User: The target is Prophage PssSM-03: MSTVFDMDLFLTGVLTGSHTTRQRHLRQAKAIQTAIAERWQRDNPWTWQRKHLSWFLNHHLNQHTQSTRYYYLLTMQLLTRRLGKSWQFNL

The starting nanobody is: QVQLVESGGGMVQPGGSLRLSCAASGFTDGVVASSWVRRAPGKGPEWVSDIFVDSGKIYYADSVKGRFTISRDNAKNTLYLQMNSLKPEDTALYYCVKIIVSGRTASLSWGQGTQVTVSS

The predicted pose of the binder on its target:
């Protein structure tokens, strides 16, 4: 029986801040996961590359407010750290 | 595929130390990270620490930073977790986990777990 990827477990060691802040990061990470899985069929973050996150930033967030896009960038930085990568992204 | 056997758990008083070991055998191609994950009674799993194969980067959960140290001995195919200044909330079943990536797929290989009990 395969299990759904556990994003909560995946991020538990890198999330900081208030409980509300951590929950927002988790929701955004799951939104990123859904988008990447739909476009690239990679639902497991361990298989992601920089291009998958860059695609999300450039193609999924263009209609959002500047503050919402910035918060998604922070979430992507957490994901990158959790993956052991040094990827950089710009708004 | 890869088989993982943890050892080194036991009972210890608060403030004490334990060193966990995880011996790996079998096919290890594609391992990108080795991790410790713990499961406390009645709770879901909690990621504790990683060591990444390519970069050597090490991450710790905030709850264990400064107290736990992950390390590896590649000649023995063994992963370690040195646990110092143990607290009752560290009581859990500790699993060795290896993350294996092949192309577009990833999987986790889990050991059976070793019990750590911290009580006065």
């Amino acid at each position: 029986m395969s299990t759904v990827f556990d994003m909560d477990l995946f991020l538990t060691g890198v999330l900081t801040g208030s409980h509300t802040t951590r929950q927002r990061h988790l929701r955004q990470a799951k939104a990123i996961q859904t988008a990447i899985a739909e476009r690239w069929q990679r639902d497991n973050p361990w298989t992601w590359q920089r291009k998958h996150l860059s695609w999300f930033l450039n193609h999924h967030l263009n209609q959002h407010t500047q503050s919402t896009r910035y918060y998604y960038l922070l979430t992507m930085q957490l994901l990158t750290r959790r993956l052991g990568k040094s990827w950089q992204f710009n708004l | 595929q890869v088989q993982l056997v943890e050892s080194g758990g036991g009972m210890v008083q608060p403030g004490g130390s334990l060193r966990l070991s995880c011996a790996a055998s079998g096919f290890t191609d594609g391992v990108v990270a080795s991790s410790w994950v713990r499961r406390a009674p009645g709770k879901g799993p909690e990621w504790v620490s990683d060591i990444f194969v390519d970069s050597g980067k090490i991450y710790y959960a905030d709850s264990v930073k400064g107290r736990f140290t992950i390390s590896r001995d590649n000649a023995k195919n063994t992963l370690y977790l040195q646990m110092n200044s143990l607290k009752p909330e560290d009581t859990a079943l500790y699993y060795c986990v290896k993350i294996i990536v092949s192309g577009r797929t990833a999987s986790l290989s889990w050991g059976q777990g070793t019990q750590v009990t911290v009580s006065s």

Reply: All structures and outcomes here are computational predictions about the interface, not measurements.

User: Numbering each chain sequentially, does the nanobody's V101L/R104Y/A106T variant bind better or worse than the start?

Reply: Worse, by prediction. In the starting CDR3 loop, V101, R104 and A106 rest against target W46, R42 and N44, respectively. R104Y removes a positive charge near R42, but the variant has no reliable placement, so the cause is unclear.

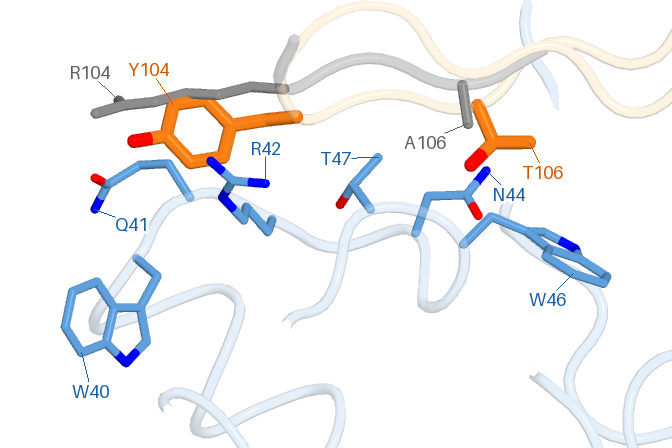
R104Y/A106T overlaid on the earlier pose near target R42 and N44, with old side chains gray, new ones orange and target residues blue. The close-ups each come from a single predicted structure, whose polar contacts are dashed; the description keeps to bonds found in a majority of the models.

User: How does A33L/I99E/V101M compare with the running best in affinity?

Reply: It is predicted to fall short. All three original residues touch target W46, and no convincing pose remains. Extra bulk and a charge may suit that aromatic ring poorly.

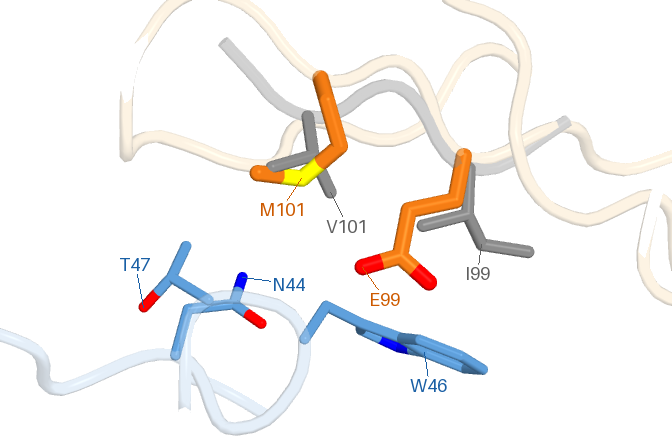
I99E/V101M overlaid on the earlier pose near target W46 and T47.

User: Is binding lost with A33Y/K57A/I99R/V101I?

Reply: Yes, predicted binding declines. The same cluster around target W46 changes, while alanine cannot reproduce binder K57's hydrogen bond to target S86. Either could explain the uncertain docking.

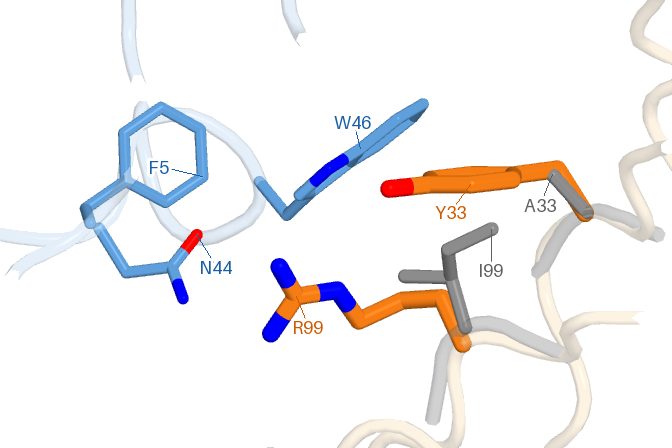
A33Y/I99R overlaid on the earlier pose near target F5 and W46.

User: Does F52H/V53I/S55T/I100F leave binding intact?

Reply: Yes, and modelled binding improves, making this the running best. In CDR2, H52 keeps phenylalanine's contacts with target W46, L83 and G84 and adds a hydrogen bond to the L83 backbone. T55 bonds to the backbone of G84, which serine only grazes. Elsewhere, binder G103 gains a backbone hydrogen bond to target R42, while binder Y59 lets go of target R81.

Binder positions 53 and 100 make no steady contact, so the new bonds are the likelier explanation, though no mutation is isolated.

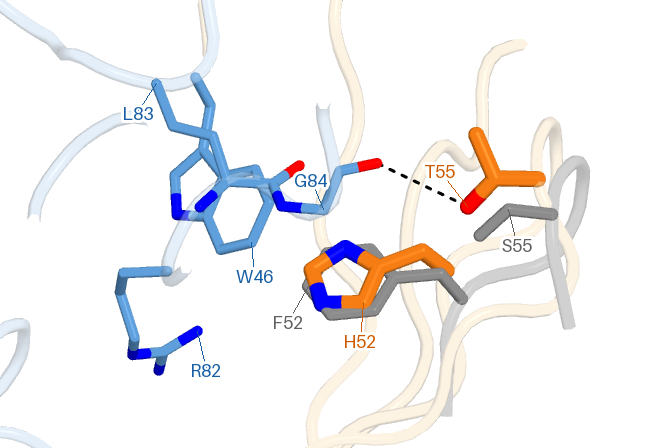
F52H/S55T beside target W46, L83 and G84.

User: Weaker or stronger: the binder with D50N/H52Y/T55V/G103P?

Reply: Much weaker in the prediction, with no dependable pose. N50 lacks the charge for the salt bridge to target R82, V55 lacks threonine's hydroxyl, and proline constrains the backbone near target R42. Any could contribute.

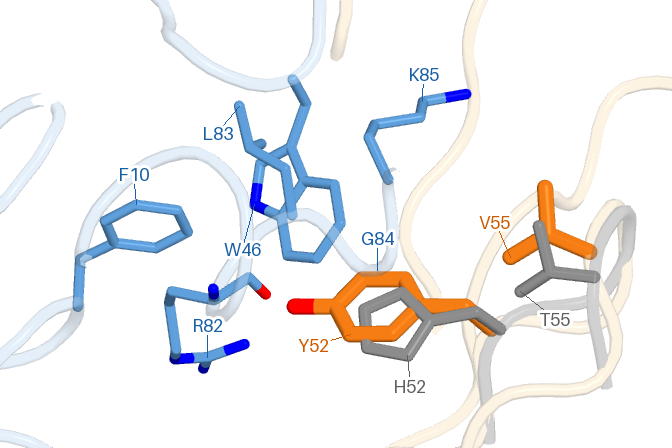
H52Y/T55V overlaid on the earlier pose near target W46, L83 and G84.

User: Identify the impact of H52L/D54Q/Y59E/R104W on binding strength.

Reply: Computed strength drops sharply. Leucine cannot make H52's side-chain hydrogen bond, and E59 replaces a ring lying against target G13, V14 and R82. These losses may matter, but the new contacts are unresolved.

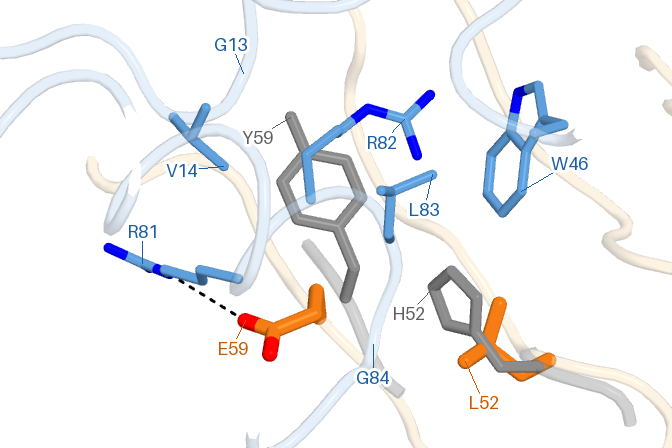
H52L/Y59E beside target V14, W46 and R82.

User: Does D54E/T55V/V101L/T105N leave binding better or worse?

Reply: Far worse, as modelled. Binder D54 and T105 only brush the target, so losing T55's bond to target G84 or crowding target W46 with L101 seems likelier to blame. No trustworthy pose confirms this.

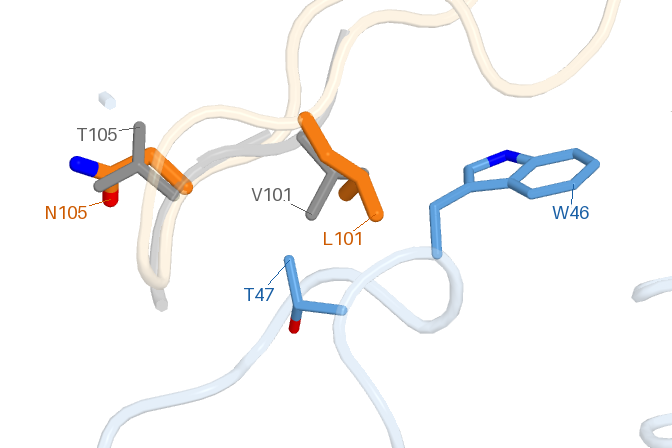
V101L/T105N beside target W46 and T47.

User: How does A33W/D50I/Y59D/R104A compare in affinity?

Reply: It is expected to fall far short, and its placement is uncertain. I50 cannot pair with target R82, and tryptophan may be too large for alanine's spot against target W46. The effects of the other two mutations cannot be separated from these.

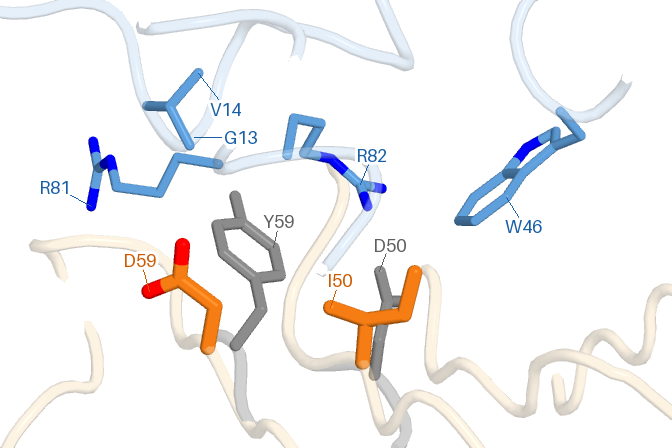
Y59D/D50I overlaid on the earlier pose near target R81 and R82.

User: Is binding lost with D50S/G103A/R104G?

Reply: Yes, predicted binding declines steeply, without a settled pose. The acid facing target R82 disappears again, and moving the glycine may reshape CDR3 beside target R42.

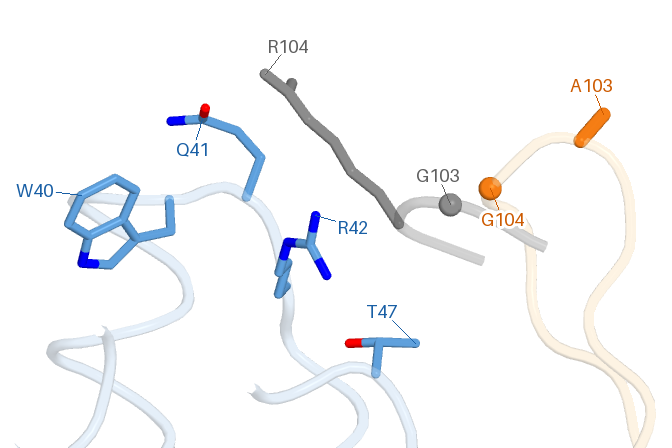
R104G/G103A overlaid on the earlier pose near target R42 and T47.

User: Does A33V/D50K/K57F leave binding intact?

Reply: No, it severely impairs modelled binding. No clear arrangement emerges, but K50 would put a positive charge against target R82, and F57's ring cannot replace the hydrogen bond to target S86.

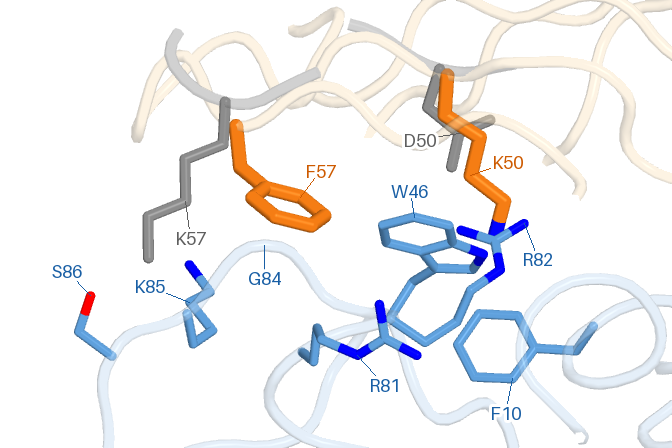
K57F/D50K overlaid on the earlier pose near target R82, G84 and S86.

User: Weaker or stronger with K57N/Y59W/V101Q?

Reply: Far weaker, by prediction. The shorter N57 may not reach target S86, W59 adds bulk near target V14, and Q101 brings a polar group to target W46. With the docking unresolved, these remain possibilities.

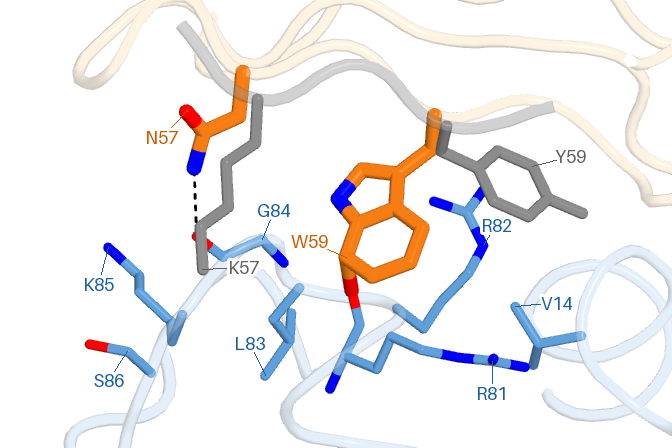
Y59W/K57N beside target V14, R82 and S86.

User: What does Y59R/G103Y/R104Y do to binding strength?

Reply: Computed strength decreases greatly, and the pose is unreliable. R59 may be repelled by target R81 and R82, while consecutive tyrosines may crowd the loop at target R42.

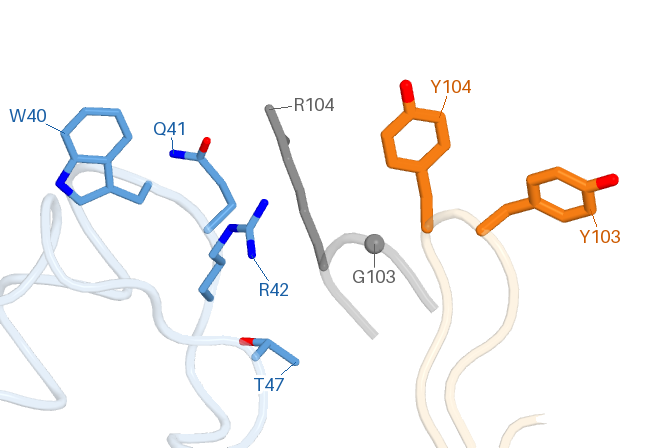
R104Y/G103Y overlaid on the earlier pose near target Q41 and R42.

User: Tell me whether D54E/Y59D/T105S leaves binding better or worse.

Reply: Far better in the prediction, and it becomes the running best. E54, one carbon longer than aspartate, turns a glancing contact with target K85 into a salt bridge. D59 trades tyrosine's packing for a salt bridge with target R81, while S105 still only skims target T47. Binder V32, W47 and A61 gain contacts with target W46, V14 and G13, respectively, although W47 leaves target L9.

Matching this basic stretch with acids probably drives the gain. D54E and Y59D each appear in an earlier losing round, so the accompanying mutations evidently matter.

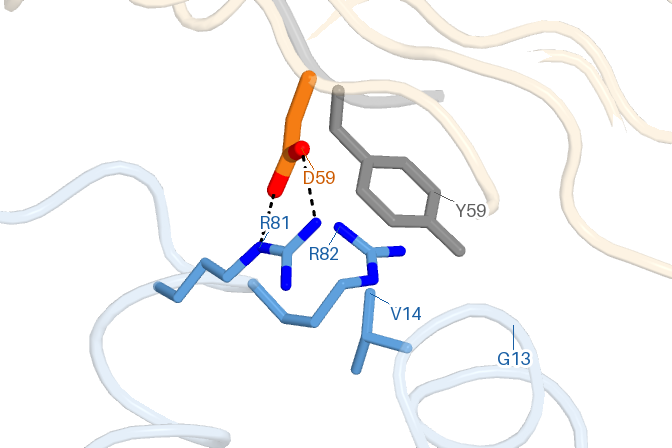
Y59D beside target G13, V14, R81 and R82.

User: How does D59N/G103A/A106T compare with the running best?

Reply: Its expected affinity falls far below, with no credible pose. N59 keeps aspartate's shape but lacks the charge that pairs with target R81, a plausible cause. The larger CDR3 residues near target R42 and N44 may also interfere.

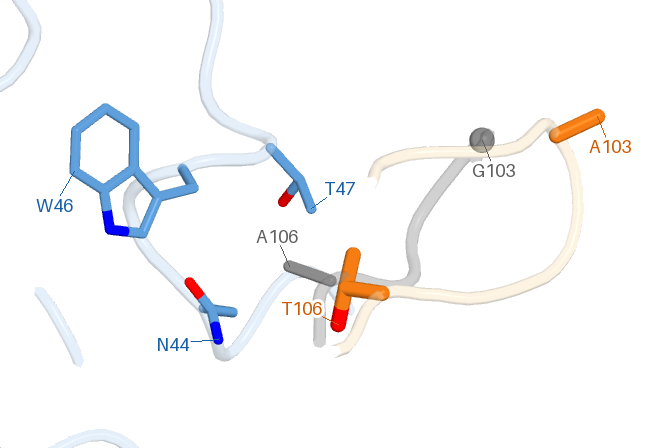
A106T/G103A overlaid on the earlier pose near target N44 and T47.

User: Is binding lost with V32T/H52A/V101A/S105R?

Reply: Yes, modelled binding falls heavily. Binder V32, H52 and V101 all touch target W46, and H52 bonds to the target backbone at R82 and G84 in the running best. The alanines probably strip away much of this support, though the new geometry is uncertain.

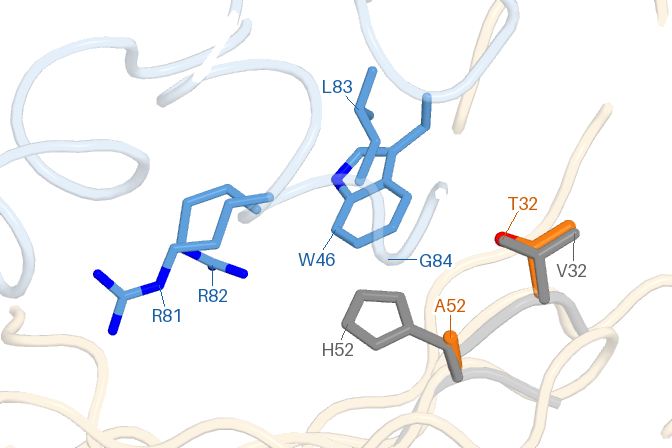
H52A/V32T overlaid on the earlier pose near target W46, R82 and G84.

User: Does A33L/D50Q/I99W/A106W leave binding intact?

Reply: No, predicted binding suffers badly. The binder shifts: L33 still meets target W46, W99 spreads across target F5, L9, F10 and W46, and W106 meets F5 instead of N44. However, Q50 makes only a hydrogen bond to target R82, and framework P45 and W47 lose contacts with target L9, V14 and R82. The added hydrophobic packing apparently cannot repay those losses.

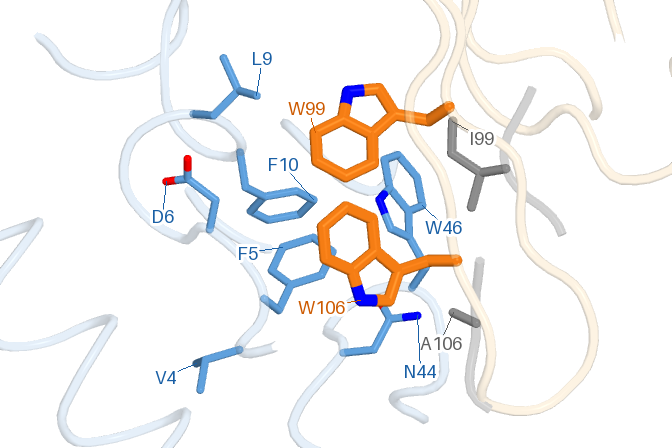
A106W/I99W beside target F5, L9, F10 and W46.

User: Weaker or stronger with H52F/R104G/L108E?

Reply: Neither; predicted binding is about equal, so the running best stays. F52 retains the packing but loses histidine's hydrogen bonds, and the E54 salt bridge and T55 bond also disappear. Possibly compensating, G104 removes a like charge beside target R42, and binder Y60's backbone bonds to target R81. Binder position 108 remains peripheral.

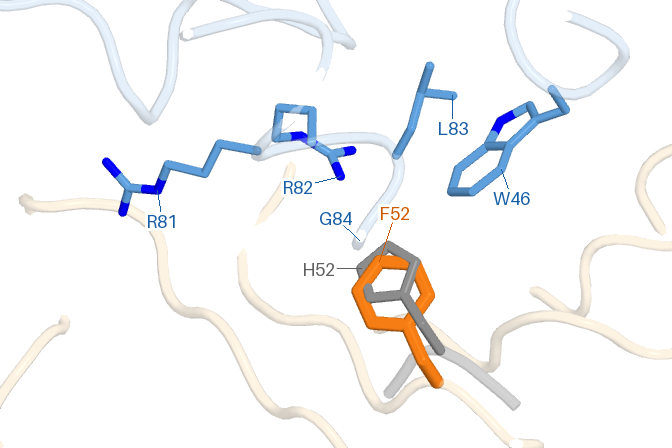
H52F beside target W46, L83 and G84.

User: Which design is best overall?

Reply: The one carrying F52H/V53I/D54E/S55T/Y59D/I100F/T105S, predicted to bind far better than the start: QVQLVESGGGMVQPGGSLRLSCAASGFTDGVVASSWVRRAPGKGPEWVSDIHIETGKIDYADSVKGRFTISRDNAKNTLYLQMNSLKPEDTALYYCVKIFVSGRSASLSWGQGTQVTVSS

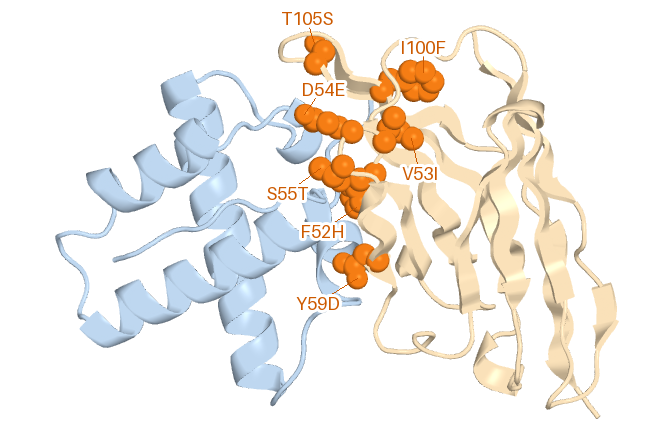
The final complex, with the target pale blue, the binder pale orange and side chains changed from the start as orange spheres.

User: What does this target want from a binder?

Reply: The predictions favor an acidic CDR2, with D50, E54 and D59 pairing with target R82, K85 and R81. They also favor hydrogen-bonding side chains: H52 and T55 for the target backbone around G84, and K57 for target S86. Position 52 seems to suit a compact ring, since phenylalanine holds level in one combination.

Around target W46, they favor modest hydrophobic residues, namely binder V32, A33, I99 and V101, with framework P45 and W47 supporting the interface at target L9, V14 and R82.

They argue against replacing binder D50, adding bulk or charge around target W46, or enlarging binder G103 and A106. Because every round combines mutations, each of these preferences is an inference.